# Nanobody changes at the surface of translation initiation factor IF-1

The target is translation initiation factor IF-1 from Bacteria candidate phyla.

Target sequence: MGQRSGPRKKKKKNSGDAQVAAPKRRDVIEMDGTITQVLPNSSCKVKLVNDHEVLATLSGKMKMYRISVLPGDRVTVEFTPYDLTKGRITRRHG

Starting nanobody, numbered sequentially along the chain: EVQLVESGGGLVQAGGSLRLSCVASGIISSSNIMAWYRQPPGNERDWVATIIGSSTYYADSVKGRFTVSRDNAKNTLYLQMNSLEPEDTATYYCWDFNSNIWGQGTLVTVSS

Predicted structure:
Amino acid sequence: MGQRSGPRKKKKKNSGDAQVAAPKRRDVIEMDGTITQVLPNSSCKVKLVNDHEVLATLSGKMKMYRISVLPGDRVTVEFTPYDLTKGRITRRHG
Amino acid sequence: EVQLVESGGGLVQAGGSLRLSCVASGIISSSNIMAWYRQPPGNERDWVATIIGSSTYYADSVKGRFTVSRDNAKNTLYLQMNSLEPEDTATYYCWDFNSNIWGQGTLVTVSS
Repeated sequence: MGQRSGPRKKKKKNSGDAQVAAPKRRDVIEMDGTITQVLPNSSCKVKLVNDHEVLATLSGKMKMYRISVLPGDRVTVEFTPYDLTKGRITRRHG
Repeated sequence: EVQLVESGGGLVQAGGSLRLSCVASGIISSSNIMAWYRQPPGNERDWVATIIGSSTYYADSVKGRFTVSRDNAKNTLYLQMNSLEPEDTATYYCWDFNSNIWGQGTLVTVSS
């Protein structure tokens, strides 16, 4: 009789690899800019120092600290390589 | 001032290959972040690929078929496009993120 050996969830796999939590921020890109327009849903248009205008959202950290922004505020925007036209505002400058 | 000029576009049958070039005039560092975008007829511009140093990143729709590379001695960014499909028909633009300069585009048409 063949064993119907549906895979059991007892398969313990090694997870020593889970300890390779090397820093993964080498592909994060930051650029400063100035907010030109505040939009719904914690979104803003930001004109970067290279004159590129991007759509950016407030970071969860800024929302957690209830940091608000207005047009004219200077901010730092973070991008990933996967979409350099959309960013995340991570800091407001004074 | 940086200027970018794309070339290599044209008409190709589905399944074919093309290699696009983007020649930069002006100073472009090998650490510059450069990307390819494409705009299909009547649609918005879509991201295709990014190169940062020696690292490359691809949209899911082109992964495994397209390869971005750069020749710093020639100030040239390349996009090798293999296994082309009609849905790849678009004007292809190269972009230098650091200077926010776009090329004028090169048209790729993939016929069935």

Every structure and binding outcome here comes from prediction, and none has been measured.

## CDR3 and its neighbours

What happens when the binder's isoleucine 33 changes to valine and phenylalanine 97 to tryptophan? Ile33 rests on target Ile29, while Phe97 lies against target Met31, Phe79 and Leu84 and hydrogen-bonds through its backbone to Asn50.

The predicted effect is positive, and this variant becomes the working design. Val33 touches both Ile29 and Leu84. Trp97 keeps the earlier contacts, reaches Ile29 and hydrogen-bonds to the Leu84 backbone. Its larger ring plausibly covers this hydrophobic patch better, though either change could be responsible.

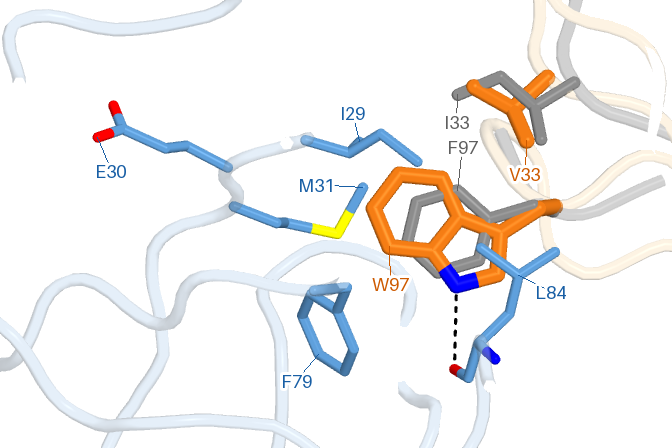
Isoleucine 33 to valine and phenylalanine 97 to tryptophan, with old side chains gray, new ones orange, and target residues including Ile29, Met31, Phe79 and Leu84 blue. These views use one predicted model apiece and draw its polar contacts as dashes; the text goes by what most predictions agree on, which may be fewer bonds.

How does the binder respond to tyrosine 57 to isoleucine with tryptophan 97 to tyrosine? Tyr57 hydrogen-bonds to target Asp27 and lies against it, Pro81 and Tyr82. Trp97 covers the hydrophobic patch.

The pair is predicted to impair binding severely. No reliable bound arrangement emerges, so the two changes cannot be told apart.

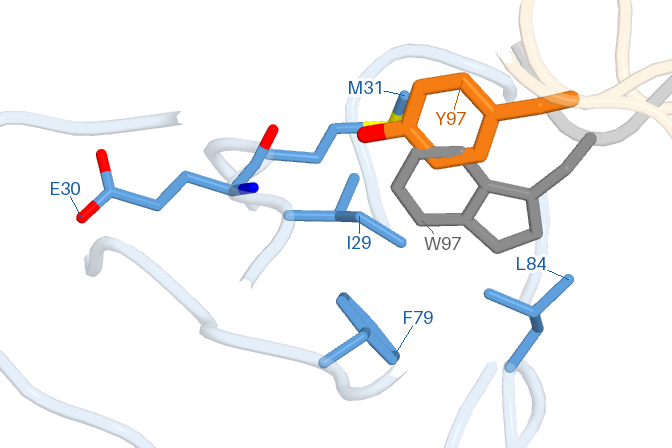
Tryptophan 97 to tyrosine, overlaid on the earlier pose near target Ile29, Met31, Phe79 and Leu84.

What does the binder's asparagine 98 to threonine do? Asn98 only grazes target Met31 and Asn50.

It is expected to enhance affinity and is carried forward. Thr98 makes a backbone hydrogen bond to Asn50. Since the side chain does not supply that bond, threonine may help by steadying the loop.

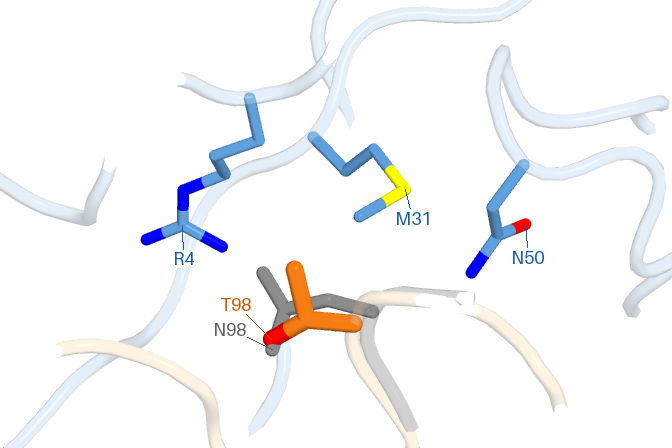
Asparagine 98 to threonine, superimposed near target Met31 and Asn50.

What follows from tryptophan 95 to alanine in the binder? Trp95 sits against target His52, Leu84 and Thr85.

The predicted effect is strongly negative. Ala95 has no lasting contact, and binder Ile52 loses target Pro81, although binder Asn100 gains a hydrogen bond to target His52. A methyl group probably cannot fill the space the ring occupied.

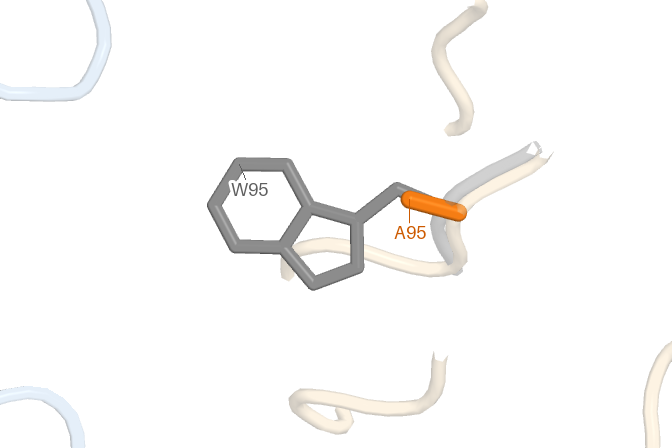
Tryptophan 95 to alanine, superimposed, with no target residue close enough to draw.

How does the binder's tryptophan 97 to tyrosine fare alone? Trp97 spans target Ile29, Met31, Phe79 and Leu84, with hydrogen bonds to Asn50 and the Leu84 backbone.

This variant is expected to reduce affinity sharply, and its placement on the target is uncertain. Tyrosine lacks the indole NH and may push a hydroxyl into nonpolar surroundings. This change could by itself explain the earlier paired result.

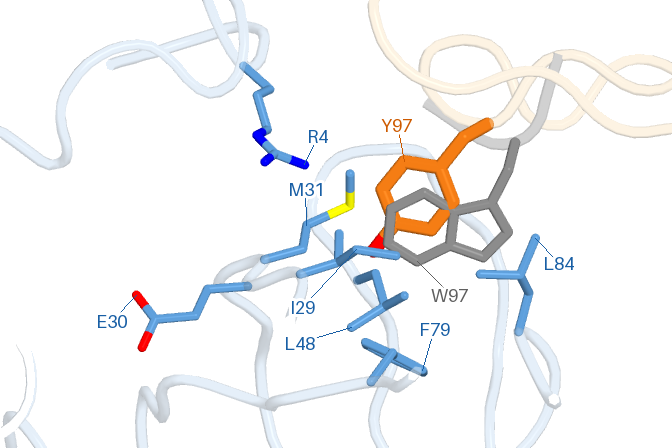
Tryptophan 97 to tyrosine, overlaid on the earlier pose beside target Met31, Leu48, Phe79 and Leu84.

## Around target Ile29, Asn50 and His52

What comes of the binder's serine 31 to glycine with threonine 98 to valine? Ser31 has no consistent target contact, and the Thr98 backbone bonds to target Asn50.

Together they are predicted to impair binding. Gly31 stays out of contact and Val98 keeps the bond, so the contacts offer no explanation. A looser CDR1 or the missing threonine hydroxyl might matter.

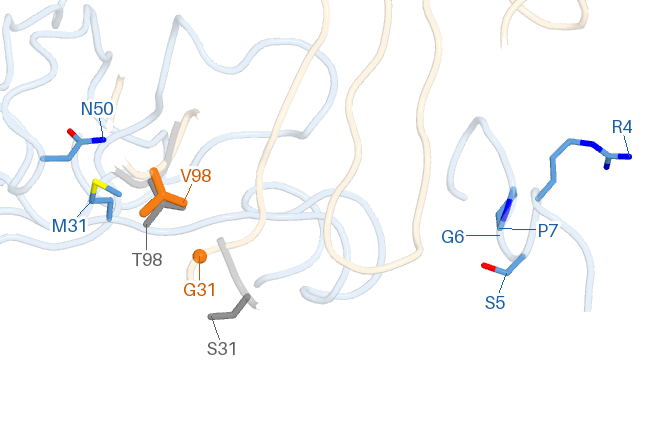
Serine 31 to glycine and threonine 98 to valine, with target Arg4, Met31 and Asn50.

What is the effect of valine 33 to threonine in the binder? Val33 nestles against target Ile29 and Leu84.

The predicted effect is negative. Thr33 touches the same residues and has nearly the same shape, so the likely cost is a polar hydroxyl placed against hydrocarbon side chains.

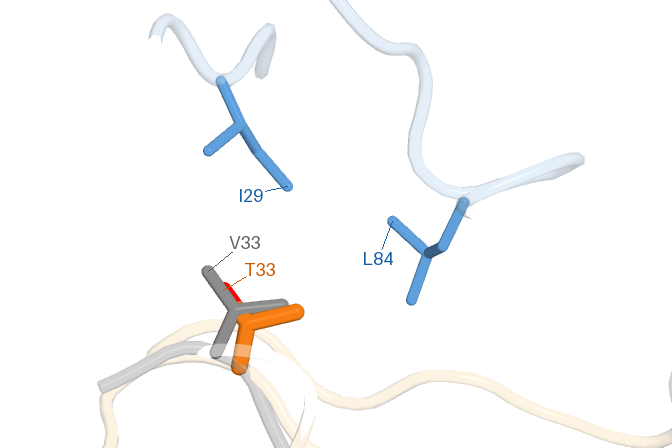
Valine 33 to threonine, beside target Ile29 and Leu84.

How do the binder's tryptophan 95 to phenylalanine and asparagine 100 to tyrosine perform together? Trp95 meets target His52, Leu84 and Thr85, and Asn100 also touches His52.

Expect a large reduction in affinity. Tyr100 still touches His52, but Phe95 retains only Leu84. The shorter reach fits the alanine result at position 95, though Tyr100 may share the blame.

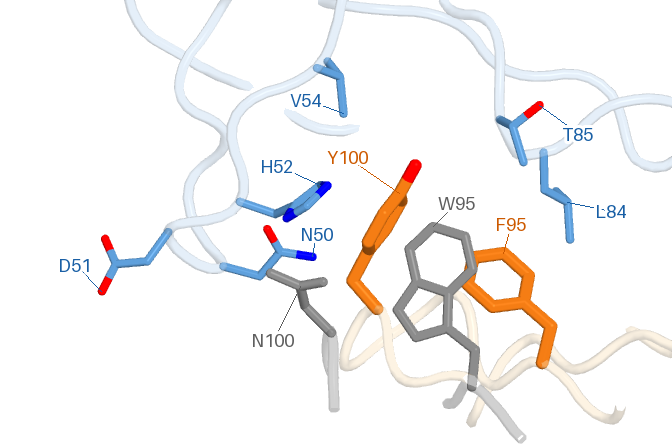
Tryptophan 95 to phenylalanine and asparagine 100 to tyrosine, near target His52, Leu84 and Thr85.

What about threonine 98 to asparagine with asparagine 100 to alanine? Binder Thr98 bonds through its backbone to target Asn50, and binder Asn100 leans on target His52.

The variant is predicted to impair binding greatly. Both contacts survive, but binder Trp95 loses His52. Undoing the earlier gain at position 98 probably contributes, and the smaller Ala100 may support the loop less well.

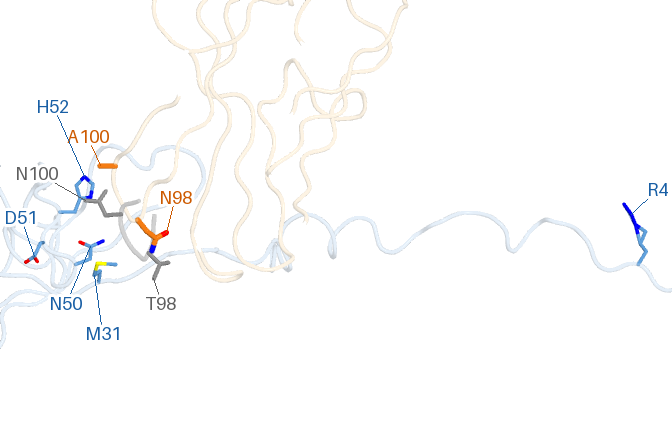
Threonine 98 to asparagine and asparagine 100 to alanine, near target Met31, Asn50 and His52.

## CDR2 and its partner loops

What happens with the binder's serine 31 to lysine and isoleucine 52 to arginine? Ser31 makes no lasting contact, while Ile52 rests on target Ile29 and Pro81.

The combination is predicted to improve binding and becomes the working design. Lys31 has no steady partner either. Arg52 gives up Pro81, keeps Ile29 and hydrogen-bonds to the backbone of target Val28. Its long stem and polar tip plausibly suit this spot, but a contribution from Lys31 cannot be excluded.

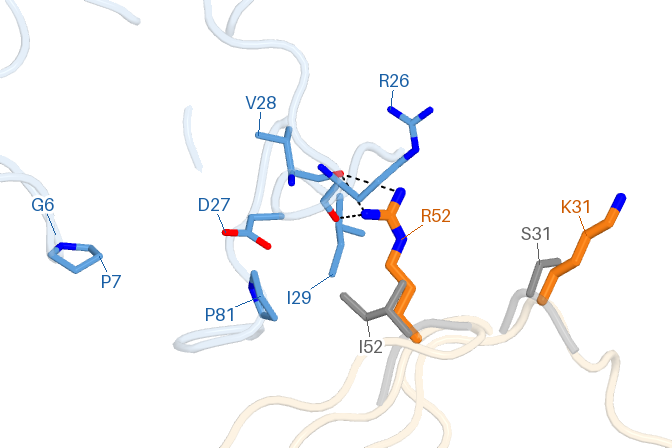
Serine 31 to lysine and isoleucine 52 to arginine, near target Asp27, Val28, Ile29 and Pro81.

Where do the binder's arginine 52 to aspartate and tryptophan 97 to leucine lead? Arg52 engages target Val28 and Ile29, and Trp97 covers the patch around target Met31 and Phe79.

The predicted effect is strongly negative, with no dependable model of the complex. Aspartate cannot donate arginine's hydrogen bond and leucine offers less surface than tryptophan, so either could be the cause.

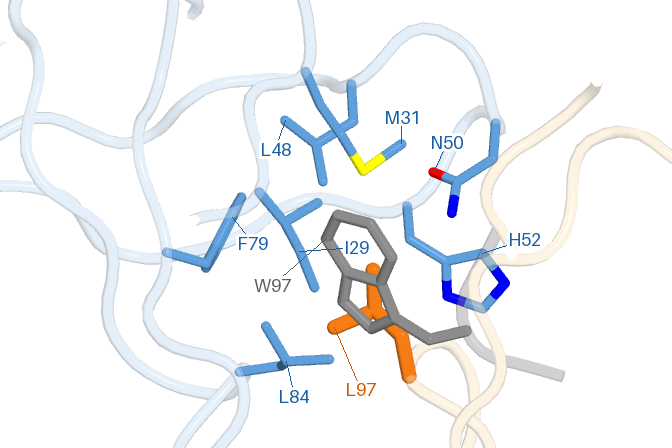
Tryptophan 97 to leucine, among target Ile29, Met31, Phe79 and Leu84.

How does arginine 52 to leucine with tryptophan 97 to phenylalanine turn out? Both binder residues touch target Ile29, with Arg52 bonding to the target backbone at Val28 and Trp97 at Leu84.

These changes are expected to reduce affinity greatly. Leu52 keeps only Ile29. Phe97 retains Met31, Phe79, Leu84 and the Asn50 bond, and trades Ile29 for target His52. Both hydrogen bonds to the target backbone disappear, which may explain why hydrophobic contact falls short.

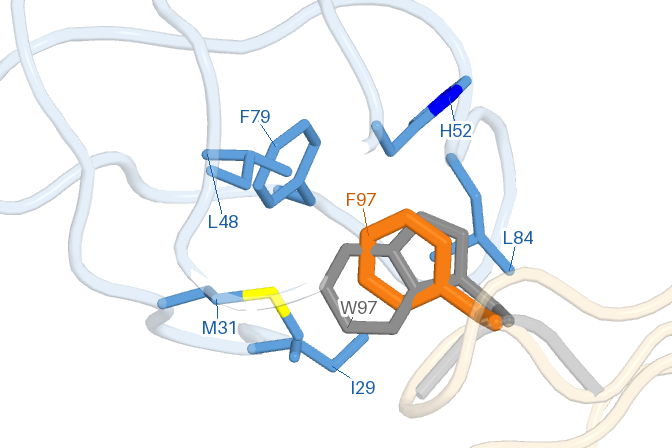
Tryptophan 97 to phenylalanine, among target Ile29, Met31, His52, Phe79 and Leu84.

What does tyrosine 57 to aspartate do to the binder? Tyr57 hydrogen-bonds to target Asp27 and fits against it, Pro81 and Tyr82.

It is predicted to impair binding. Asp57 touches only Pro81, and binder Arg52 loses its bond to target Val28. The missing ring and repulsion from Asp27 are likely reasons.

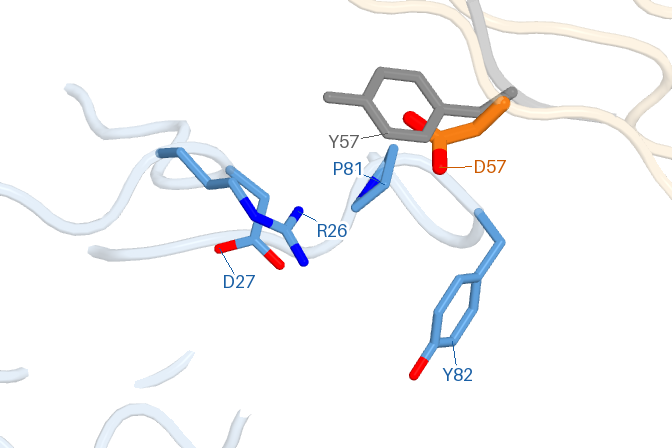
Tyrosine 57 to aspartate, near target Asp27, Pro81 and Tyr82.

What results from the binder's threonine 50 to serine with tyrosine 57 to isoleucine? Thr50 touches target Pro81 and hydrogen-bonds to its backbone, while Tyr57 links target Asp27, Pro81 and Tyr82.

A steep reduction in affinity is expected, and the binder finds no convincing position. Serine lacks threonine's methyl group and isoleucine cannot bond to Asp27 through its side chain, but their shares are unknown.

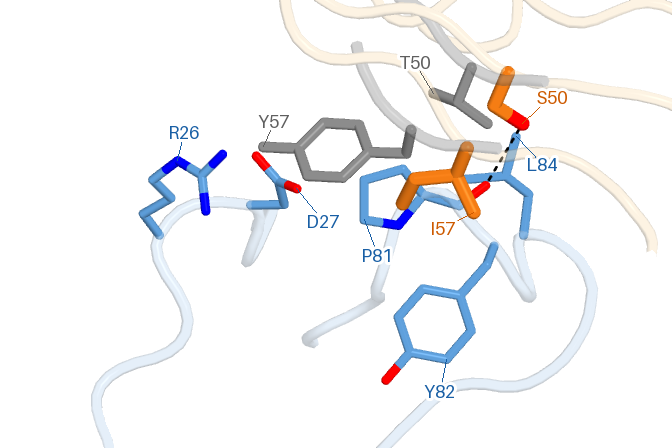
Threonine 50 to serine and tyrosine 57 to isoleucine, near target Asp27, Pro81 and Tyr82.

How does the binder's tyrosine 57 to arginine compare? Tyr57 offers its hydroxyl to target Asp27 and its ring to Pro81 and Tyr82.

The predicted effect is strongly negative. Yet Arg57 forms a salt bridge with Asp27, touches Pro81 and Tyr82, and hydrogen-bonds to Tyr82. These contacts do not explain the outcome, though a rigid ring may simply fit better than a flexible chain.

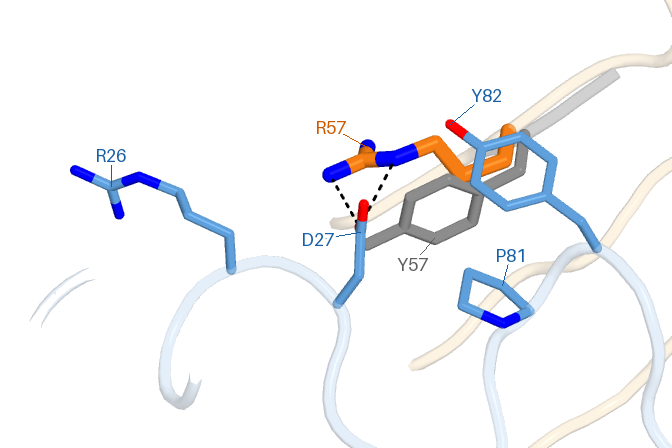
Tyrosine 57 to arginine, near target Asp27, Pro81 and Tyr82.

What follows when the binder's threonine 50 changes to isoleucine and asparagine 100 to phenylalanine? Thr50 bonds to the backbone of target Pro81, and Asn100 now touches target Asn50 and His52.

The variant is predicted to impair binding badly, and no trustworthy arrangement appears. Each change puts a larger nonpolar group in place of a polar one, and either might disrupt the fit.

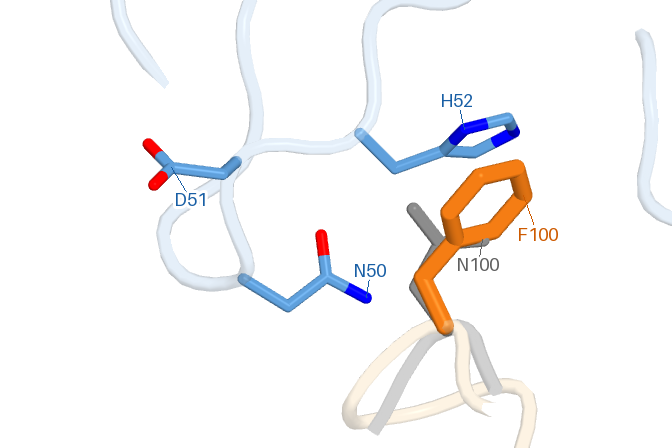
Asparagine 100 to phenylalanine, near target Asn50, Asp51 and His52.

What do threonine 50 to tryptophan and threonine 98 to asparagine bring? Binder Thr50 holds target Pro81, and the backbone of binder Thr98 bonds to target Asn50.

They are expected to reduce affinity sharply, leaving the bound position unresolved. Tryptophan may crowd Pro81, and Asn98 reverses an earlier predicted gain.

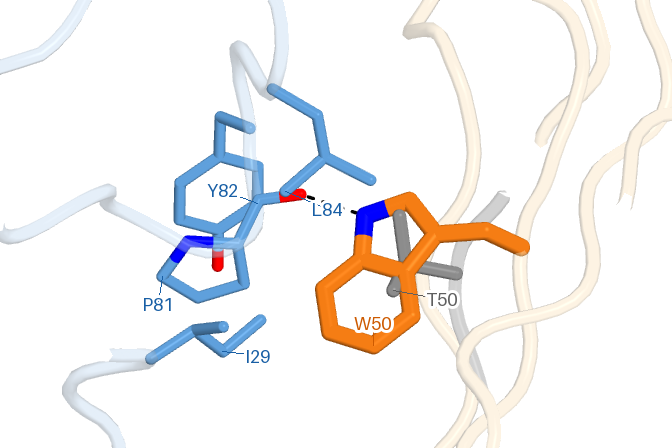
Threonine 50 to tryptophan, near target Ile29, Pro81, Tyr82 and Leu84.

## The whole interface

The best design carries five changes: serine 31 to lysine, isoleucine 33 to valine, isoleucine 52 to arginine, phenylalanine 97 to tryptophan and asparagine 98 to threonine. It is predicted to bind far better than the start, with moderate confidence in the modelled interface.

Final sequence: EVQLVESGGGLVQAGGSLRLSCVASGIISSKNVMAWYRQPPGNERDWVATIRGSSTYYADSVKGRFTVSRDNAKNTLYLQMNSLEPEDTATYYCWDWTSNIWGQGTLVTVSS

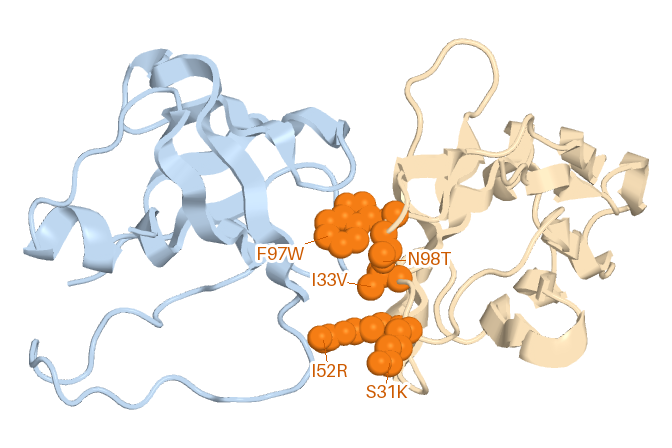
The final complex, with the target pale blue, the binder pale orange and the changed side chains as orange spheres.

The predictions favor tryptophan at binder position 97, over target Ile29, Met31, Phe79 and Leu84, and at 95, against target His52, Leu84 and Thr85. Beside these rings they favor a small nonpolar side chain such as valine at 33.

Around the target's Pro81, they favor a compact hydrogen-bond donor at binder position 50 and tyrosine at 57, with binder Arg52 reaching the target's Val28 backbone. Binder Thr98 and Asn100 suit the loop and strand bearing target Asn50 and His52. Positions 31, 50, 52 and 100 changed only alongside others, so those preferences are less certain, and binder Trp47, which rests on target Tyr82, is untested.

The predictions argue against shrinking the tryptophans at 95 and 97, adding a hydroxyl at 33, or replacing Tyr57 with either charge, even one that forms a salt bridge.